A binder for this site has to cover greasy leucine and phenylalanine side chains on a helical surface that also carries arginine, lysine and glutamate. The chemical problem is to bury the nonpolar patches while leaving the charged groups a partner or access to water. The target is a bacterial protein annotated as a putative transcriptional regulator with C-terminal CBS domains, and the sequence used may be only one domain of it. Nothing here is measured in the laboratory: all structures and binding effects are computational predictions.

Target sequence: MSIAFEKLKARLLANPKVKAEYDALAPEFEIAAELLRARLRAGLSQAELAARMGTSQSTIARLENGQTLPSTKTLLRFAEATGSKMHVRLSAA

Starting binder, 82 residues: MSWEEVKELAKEIYEFLKKIDPEEAENLDEIFDKGPEGPDPEESKRRGIVYGLAYLGIVLEYKDPEVADLMFELLEKFAKDV

Each design mutates the binder and is compared with the parent sequence, meaning the best one found up to that point.

## Design 1: I58A

Carrying I58A, the binder is predicted to bind worse than the parent sequence. In the parent, I58 on helix 3 rests against target A33, L36 and R37. The mutant cannot be placed reliably on the target, so its contacts are unknown. Alanine is probably too short to cover the surface that the branched isoleucine buries. The mutation is dropped.

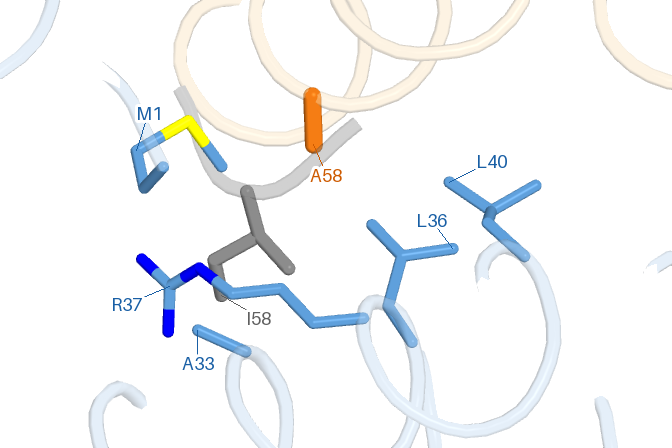
I58A near target A33, L36 and R37, with the old side chain gray, the new one orange and target residues blue. Only one of the repeated predictions is pictured each time, with dashes for its possible hydrogen bonds; the text follows the consensus of the predictions, so the two can differ.

## Design 2: L75Y

Introducing L75Y sharply lowers the predicted affinity. L75, on helix 4, lies against target L8, a simple pairing of two aliphatic side chains. With tyrosine, no dependable binding arrangement emerges. A larger, rigid ring may not fit where the leucine does, and L75 stays.

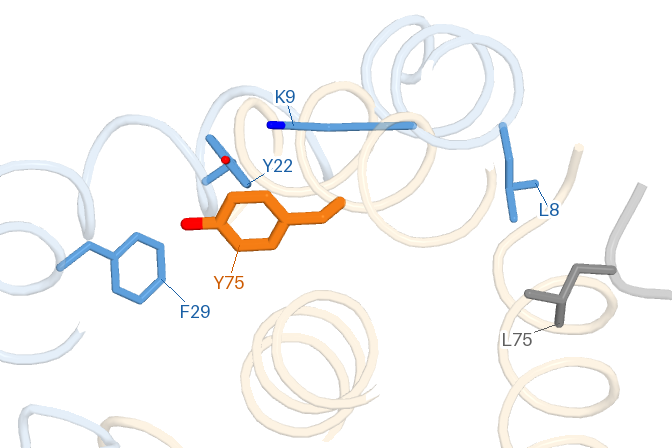
L75Y laid onto the earlier design's pose, with target L8, K9, Y22 and F29.

## Design 3: K80I

The K80I variant is expected to bind about as strongly as the parent sequence. K80, in the C-terminal loop, hydrogen bonds to target R11 through its backbone, whereas I80 only grazes that arginine. Binder F72 also trades target F5 for K7. This particular hydrogen bond seems dispensable, but with nothing gained the parent is kept.

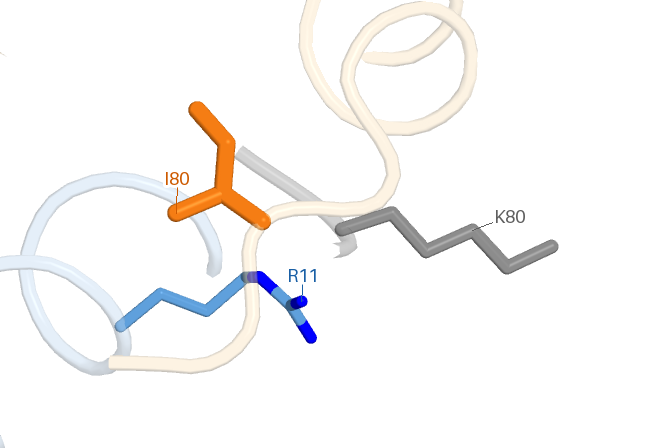
K80I beside target R11.

## Design 4: K34L and D69I

The variant with K34L and D69I is predicted to be the weaker binder. Loop residue K34 makes a backbone hydrogen bond to target Q67, and D69 on helix 4 hydrogen bonds to target S2. Isoleucine has no polar side chain to offer the serine, which may matter. However, the model of the complex is uncertain and the mutations arrive together, so neither can be singled out. Both are discarded.

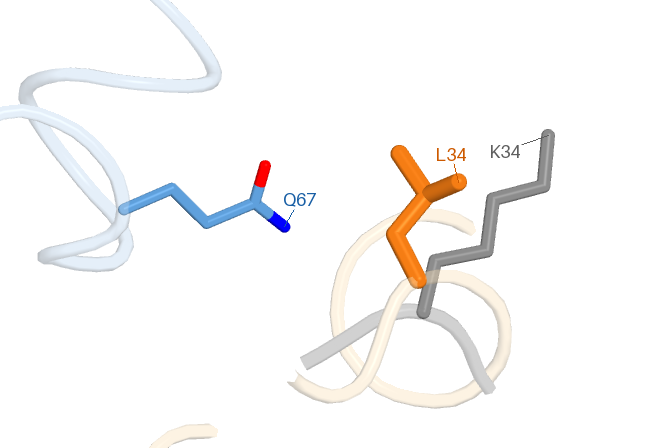
K34L beside target Q67.

## Design 5: M1Y and D81E

With M1Y and D81E, the modelled binder grips the target less well. Its original M1 leans on target L12 and makes a backbone hydrogen bond to N15, while D81, at the opposite end of the chain, scarcely reaches target R11. The variant has no trustworthy placement. Exchanging flexible methionine for a ring is the larger chemical change, but its effect cannot be separated from that of D81E. The parent stands.

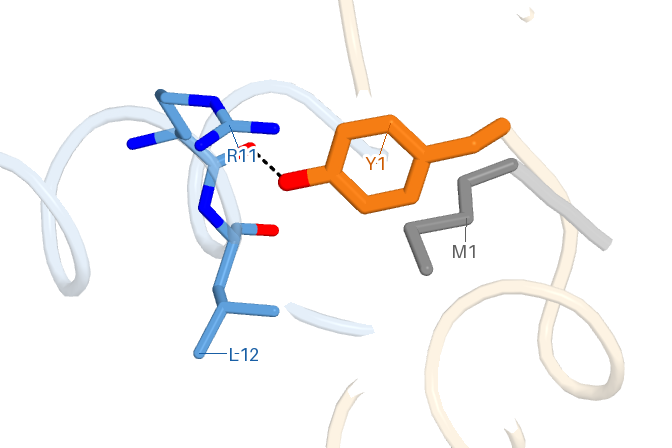
M1Y with target R11 and L12.

## Design 6: G57E

G57E is predicted to be highly favorable. The glycine on helix 3 hardly meets target M1 and F5, but glutamate lies against both, despite bringing its negative charge near target E6. Its methylene groups plausibly supply nonpolar contact, and glutamate also generally suits a helix better than glycine.

The effects spread. Binder E5 gains a salt bridge to target R11, R47 settles against target E21, and L75 reaches target F5. Binder K34 loses its bond to target Q67, and F72 leaves target A4. This design becomes the parent sequence.

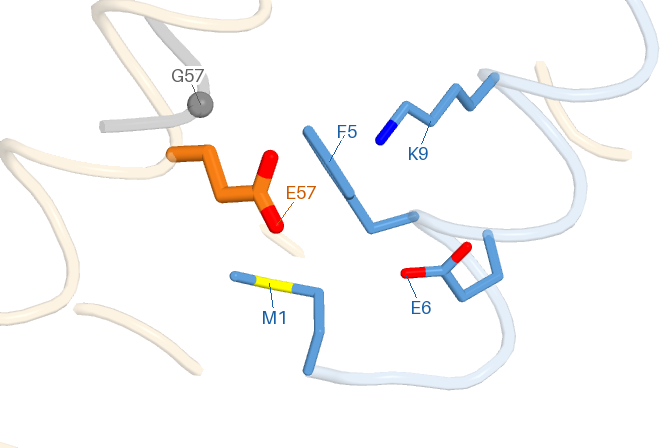
G57E among target M1, F5, E6 and K9.

## Design 7: P36F and A54Y

Carrying P36F and A54Y, the binder is predicted to bind much like the parent sequence. In the loop, F36 makes fuller contact with target N65 and Q67 than proline does. On helix 3, A54 sits against target F29, yet the much larger Y54 only brushes F5, K9 and F29. Binder Y51 loses target G66, and E57 no longer approaches target E6. Gains and losses may cancel, and neither mutation is retained.

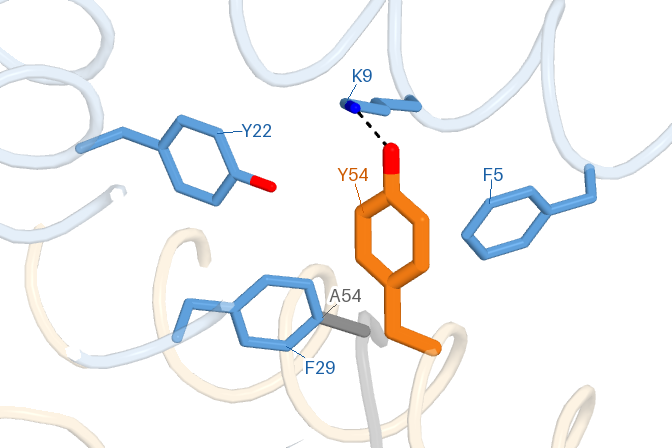
A54Y with target F5, K9, Y22 and F29.

## Design 8: E24F and E57A

Introducing E24F and E57A greatly reduces the computed affinity. E24, on helix 2, forms a salt bridge with target R39 that phenylalanine cannot make. E57A shortens the side chain covering target M1 and F5. Either loss could contribute, but the variant yields no reliable complex to inspect. Both glutamates stay.

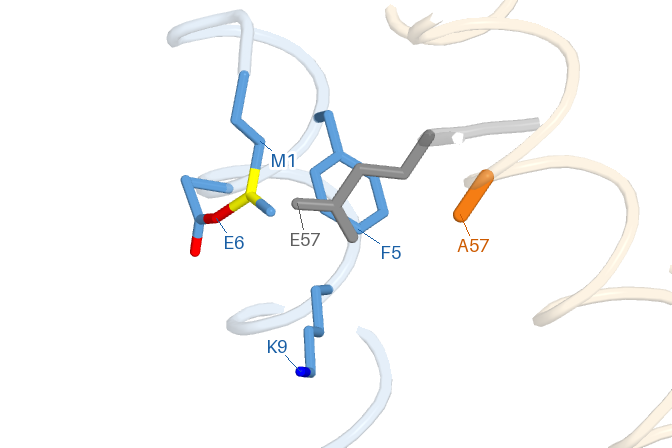
E57A with target M1, F5, E6 and K9.

## Design 9: M1Y and E23Q

The M1Y and E23Q variant is expected to bind less strongly. Binder M1, which in this parent touches target L8, gives way to a tyrosine that lies along target R11, hydrogen bonds to it and makes a backbone bond to N15. On helix 2, Q23 loses the faint contact of E23 with target S45.

Binder W3 and L9 gain contact with target V18 and L12, respectively, and E57 pairs with target K9. However, binder E5 loses its salt bridge to target R11, R47 its packing on target E21, and L75 its contact with target F5. New contacts can come at the expense of existing ones. Both designs containing M1Y fare worse, which casts suspicion on it without isolating it. The parent is unchanged.

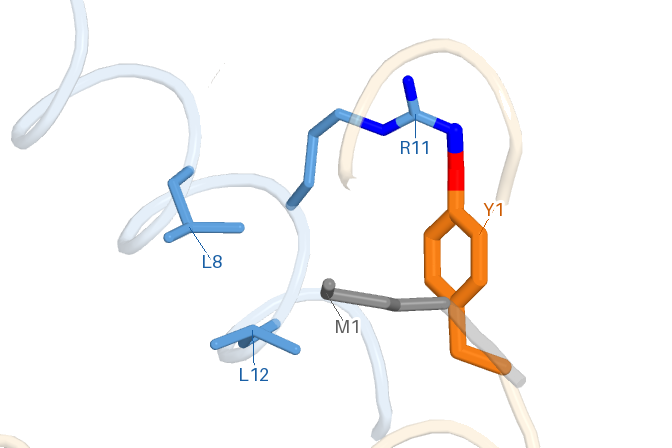
M1Y with target L8, R11 and L12.

## Design 10: Y51A, E57A, Y62D and F78Y

The variant combining Y51A, E57A, Y62D and F78Y is predicted to be a far weaker binder. In the parent, Y51 spreads across target L25, F29, N65 and G66 and hydrogen bonds to the backbone of L25. Binder Y62 covers target L40 and R41, E57 covers target M1 and F5, and the backbone of F78 bonds to target R11.

The variant finds no convincing position. Stripping so much side-chain surface from helix 3 is a likely cause, although no single mutation can be blamed. None is carried forward.

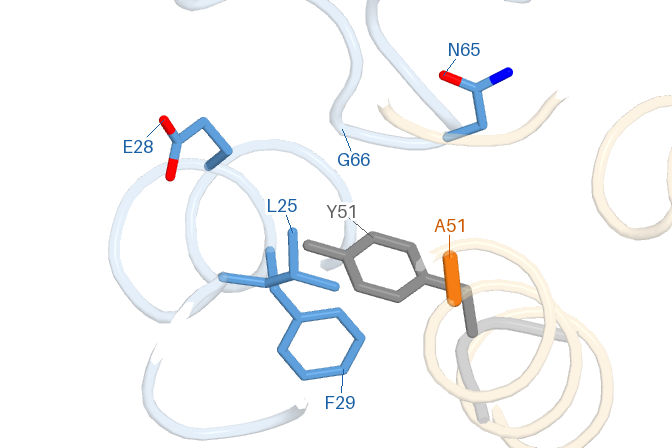
Y51A with target L25, E28, F29, N65 and G66.

## Design 11: E57G and F78Y

With E57G and F78Y, the modelled grip is about the same. Glycine again only skims target F5, while Y78 keeps the backbone bond to target R11. Binder P36 gains target L25, and Y51 moves from target G66 to E64, bonding to its backbone.

This is surprising, because it undoes the mutation that helps so much in design 6. F78Y might compensate, or the glutamate's advantage may be less robust than it first appears; the contacts do not settle the question. The parent keeps E57 and F78.

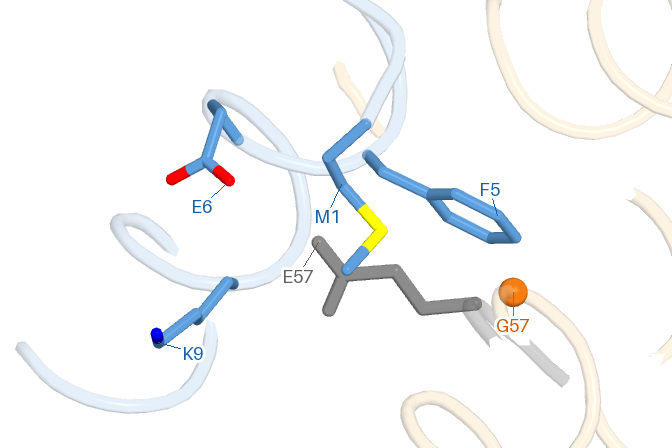
E57G with target M1, F5, E6 and K9.

## Design 12: E30R, E43V, F72V and A79S

Together, E30R, E43V, F72V and A79S are predicted to be favorable. On helix 3, E43 holds its negative charge close to target E21. Valine removes that repulsion and nestles against target K17, V18 and E21. Nearby, binder S44 gains a hydrogen bond to target E21, and R47 reaches target Y22.

The other changes look less helpful. R30, on helix 2, only glances off target Q46 and Q57, where E30 has no lasting contact. V72 keeps target S2 but loses F5, S79 keeps target K7 and L8 but loses A4, and binder Y51 loses target G66. E43V offers the clearest chemical explanation, though it is not tested alone. All four mutations enter the new parent sequence.

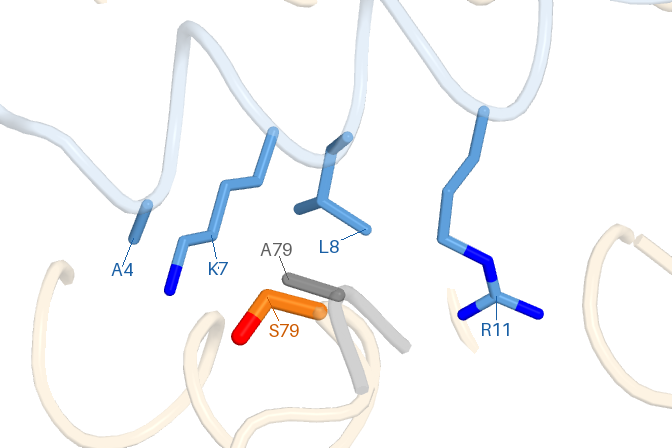
A79S with target A4, K7, L8 and R11.

## Design 13: R30E, P36Y, V43E and E57G

Carrying R30E, P36Y, V43E and E57G, the binder is predicted to bind far worse than the parent sequence. E43 again faces the like charge of target E21 and gives up the valine's packing. G57 loses target M1 and most contact with F5, and E30 just grazes target A61. Y36 extends beyond the proline's contact with target L25 to F29, G66 and the backbone of N65.

The binder shifts position and gains some contacts, including a salt bridge from R46 to target E21. It loses the links from its M1, E5 and S44 to target L12, R11 and E21, respectively. The result fits a penalty for acid at position 43 without proving one. The parent is retained.

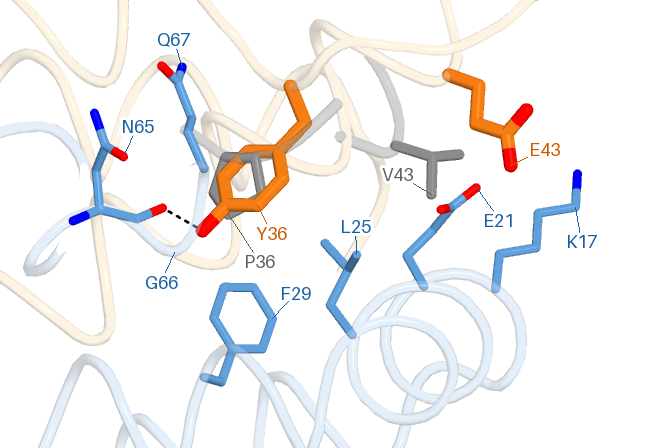
P36Y and V43E with target K17, E21, L25, F29, N65 and G66.

## Design 14: Y55R and S79A

Introducing Y55R and S79A raises the predicted affinity. Y55, on helix 3, rests on target L36 and hydrogen bonds to R39. Arginine keeps the L36 contact and bonds instead to the backbone of target E64, although its positive charge sits near R39. Its long stem and hydrogen-bonding tip appear to suit this mixed surface.

A79 recovers contact with target A4 while keeping K7 and L8, and binder N27 gains a hydrogen bond to target Q46. Either mutation could account for the improvement, and both pass into the parent sequence.

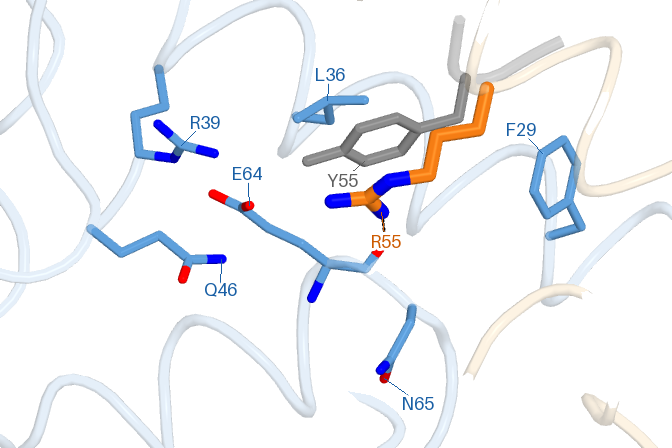
Y55R with target F29, L36, R39, Q46, E64 and N65.

## Design 15: E76L

The E76L variant is expected to bind much less strongly. E76, on helix 4, is only marginally in contact with target A4, whereas leucine presses against target L8. That looks attractive locally, but the whole binder shifts. Its E23 picks up target S45 and Q46, and E26 bonds to target Q57, while its M1 leaves target R11 and L12 and E5 loses the salt bridge to R11. The new nonpolar contact may favor a poorer overall arrangement. E76 stays.

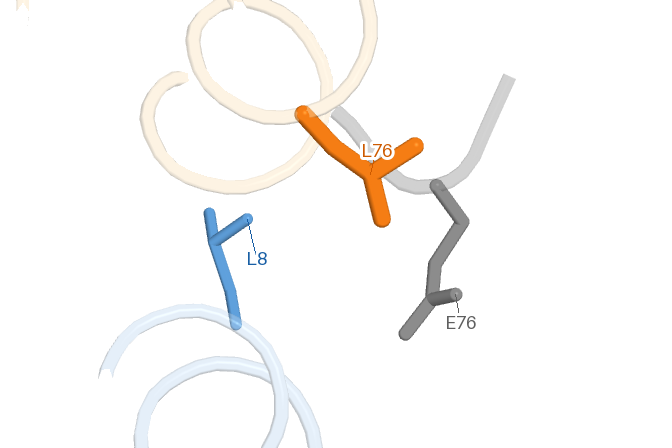
E76L beside target L8, with the old binder laid onto the new pose.

## Design 16: L75F

The L75F variant is predicted to be a much weaker binder than the parent sequence. Phenylalanine touches the same target residues as leucine, F5 and L8, so the local contacts do not explain the drop. Elsewhere, binder V59 gains target L36 and V82 makes a backbone bond to target R11, but binder M1 and E5 lose their hold on target R11 and L12. Since tyrosine also fares badly here, ring bulk is a more likely problem than the hydroxyl group. L75 is kept.

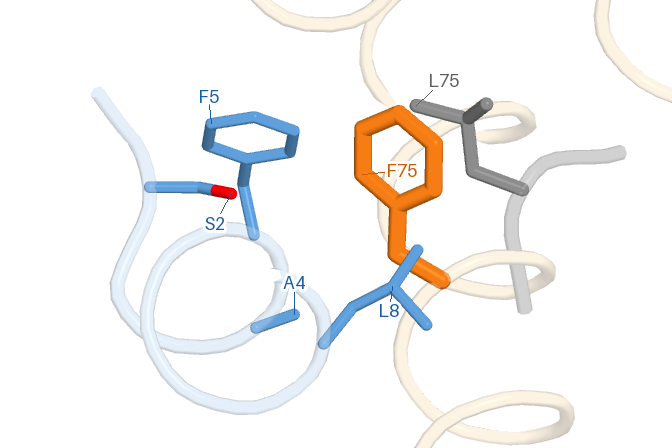
L75F with target S2, A4, F5 and L8, with the old binder laid onto the new pose.

## What this target wants

The best overall is design 14, which differs from the start by E30R, E43V, Y55R, G57E and F72V. It is predicted to bind far better than the starting binder, and its interface is modelled with confidence.

Final sequence: MSWEEVKELAKEIYEFLKKIDPEEAENLDRIFDKGPEGPDPEVSKRRGIVYGLARLEIVLEYKDPEVADLMVELLEKFAKDV

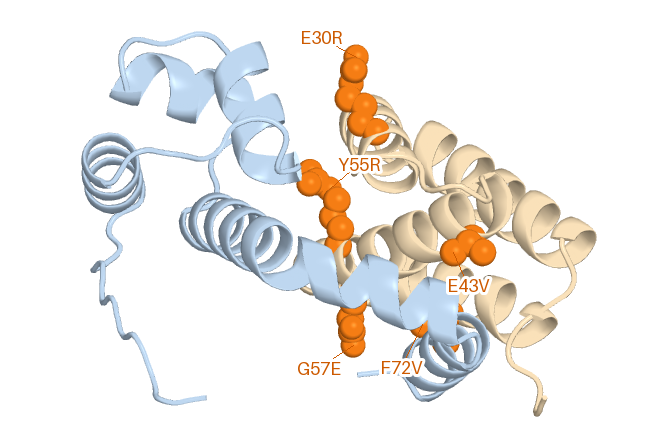
The final complex, with the target pale blue, the binder pale orange and side chains that differ from the start as orange spheres.

The predictions favor an interface built on binder helix 3. It wants a branched nonpolar residue at 58 against target A33, L36 and R37, and a leucine at 75, on the neighboring helix, against target F5 and L8. Tyrosines at 51 and 62 cover the target's Y22, L25 and F29 patch and its L40 and R41 patch, respectively, though they are only removed together. Binder V50, L53, L56 and L60 add untested nonpolar contacts.

Where nonpolar and charged surfaces meet, the models favor long polar side chains: glutamate at 57, covering target M1 and F5 and pairing with K9, and possibly arginine at 55. Near target E21, they favor valine at 43, with binder S44 and R47 as polar partners. The salt bridge from binder E5 to target R11 also seems worth preserving, since several designs predicted to be weaker lose it.

The predictions argue against alanine at 58, aromatic rings at 75 and leucine at 76, and less firmly against tyrosine at 1 and an acid at 43. An added contact is worth having only if the rest of the interface survives it.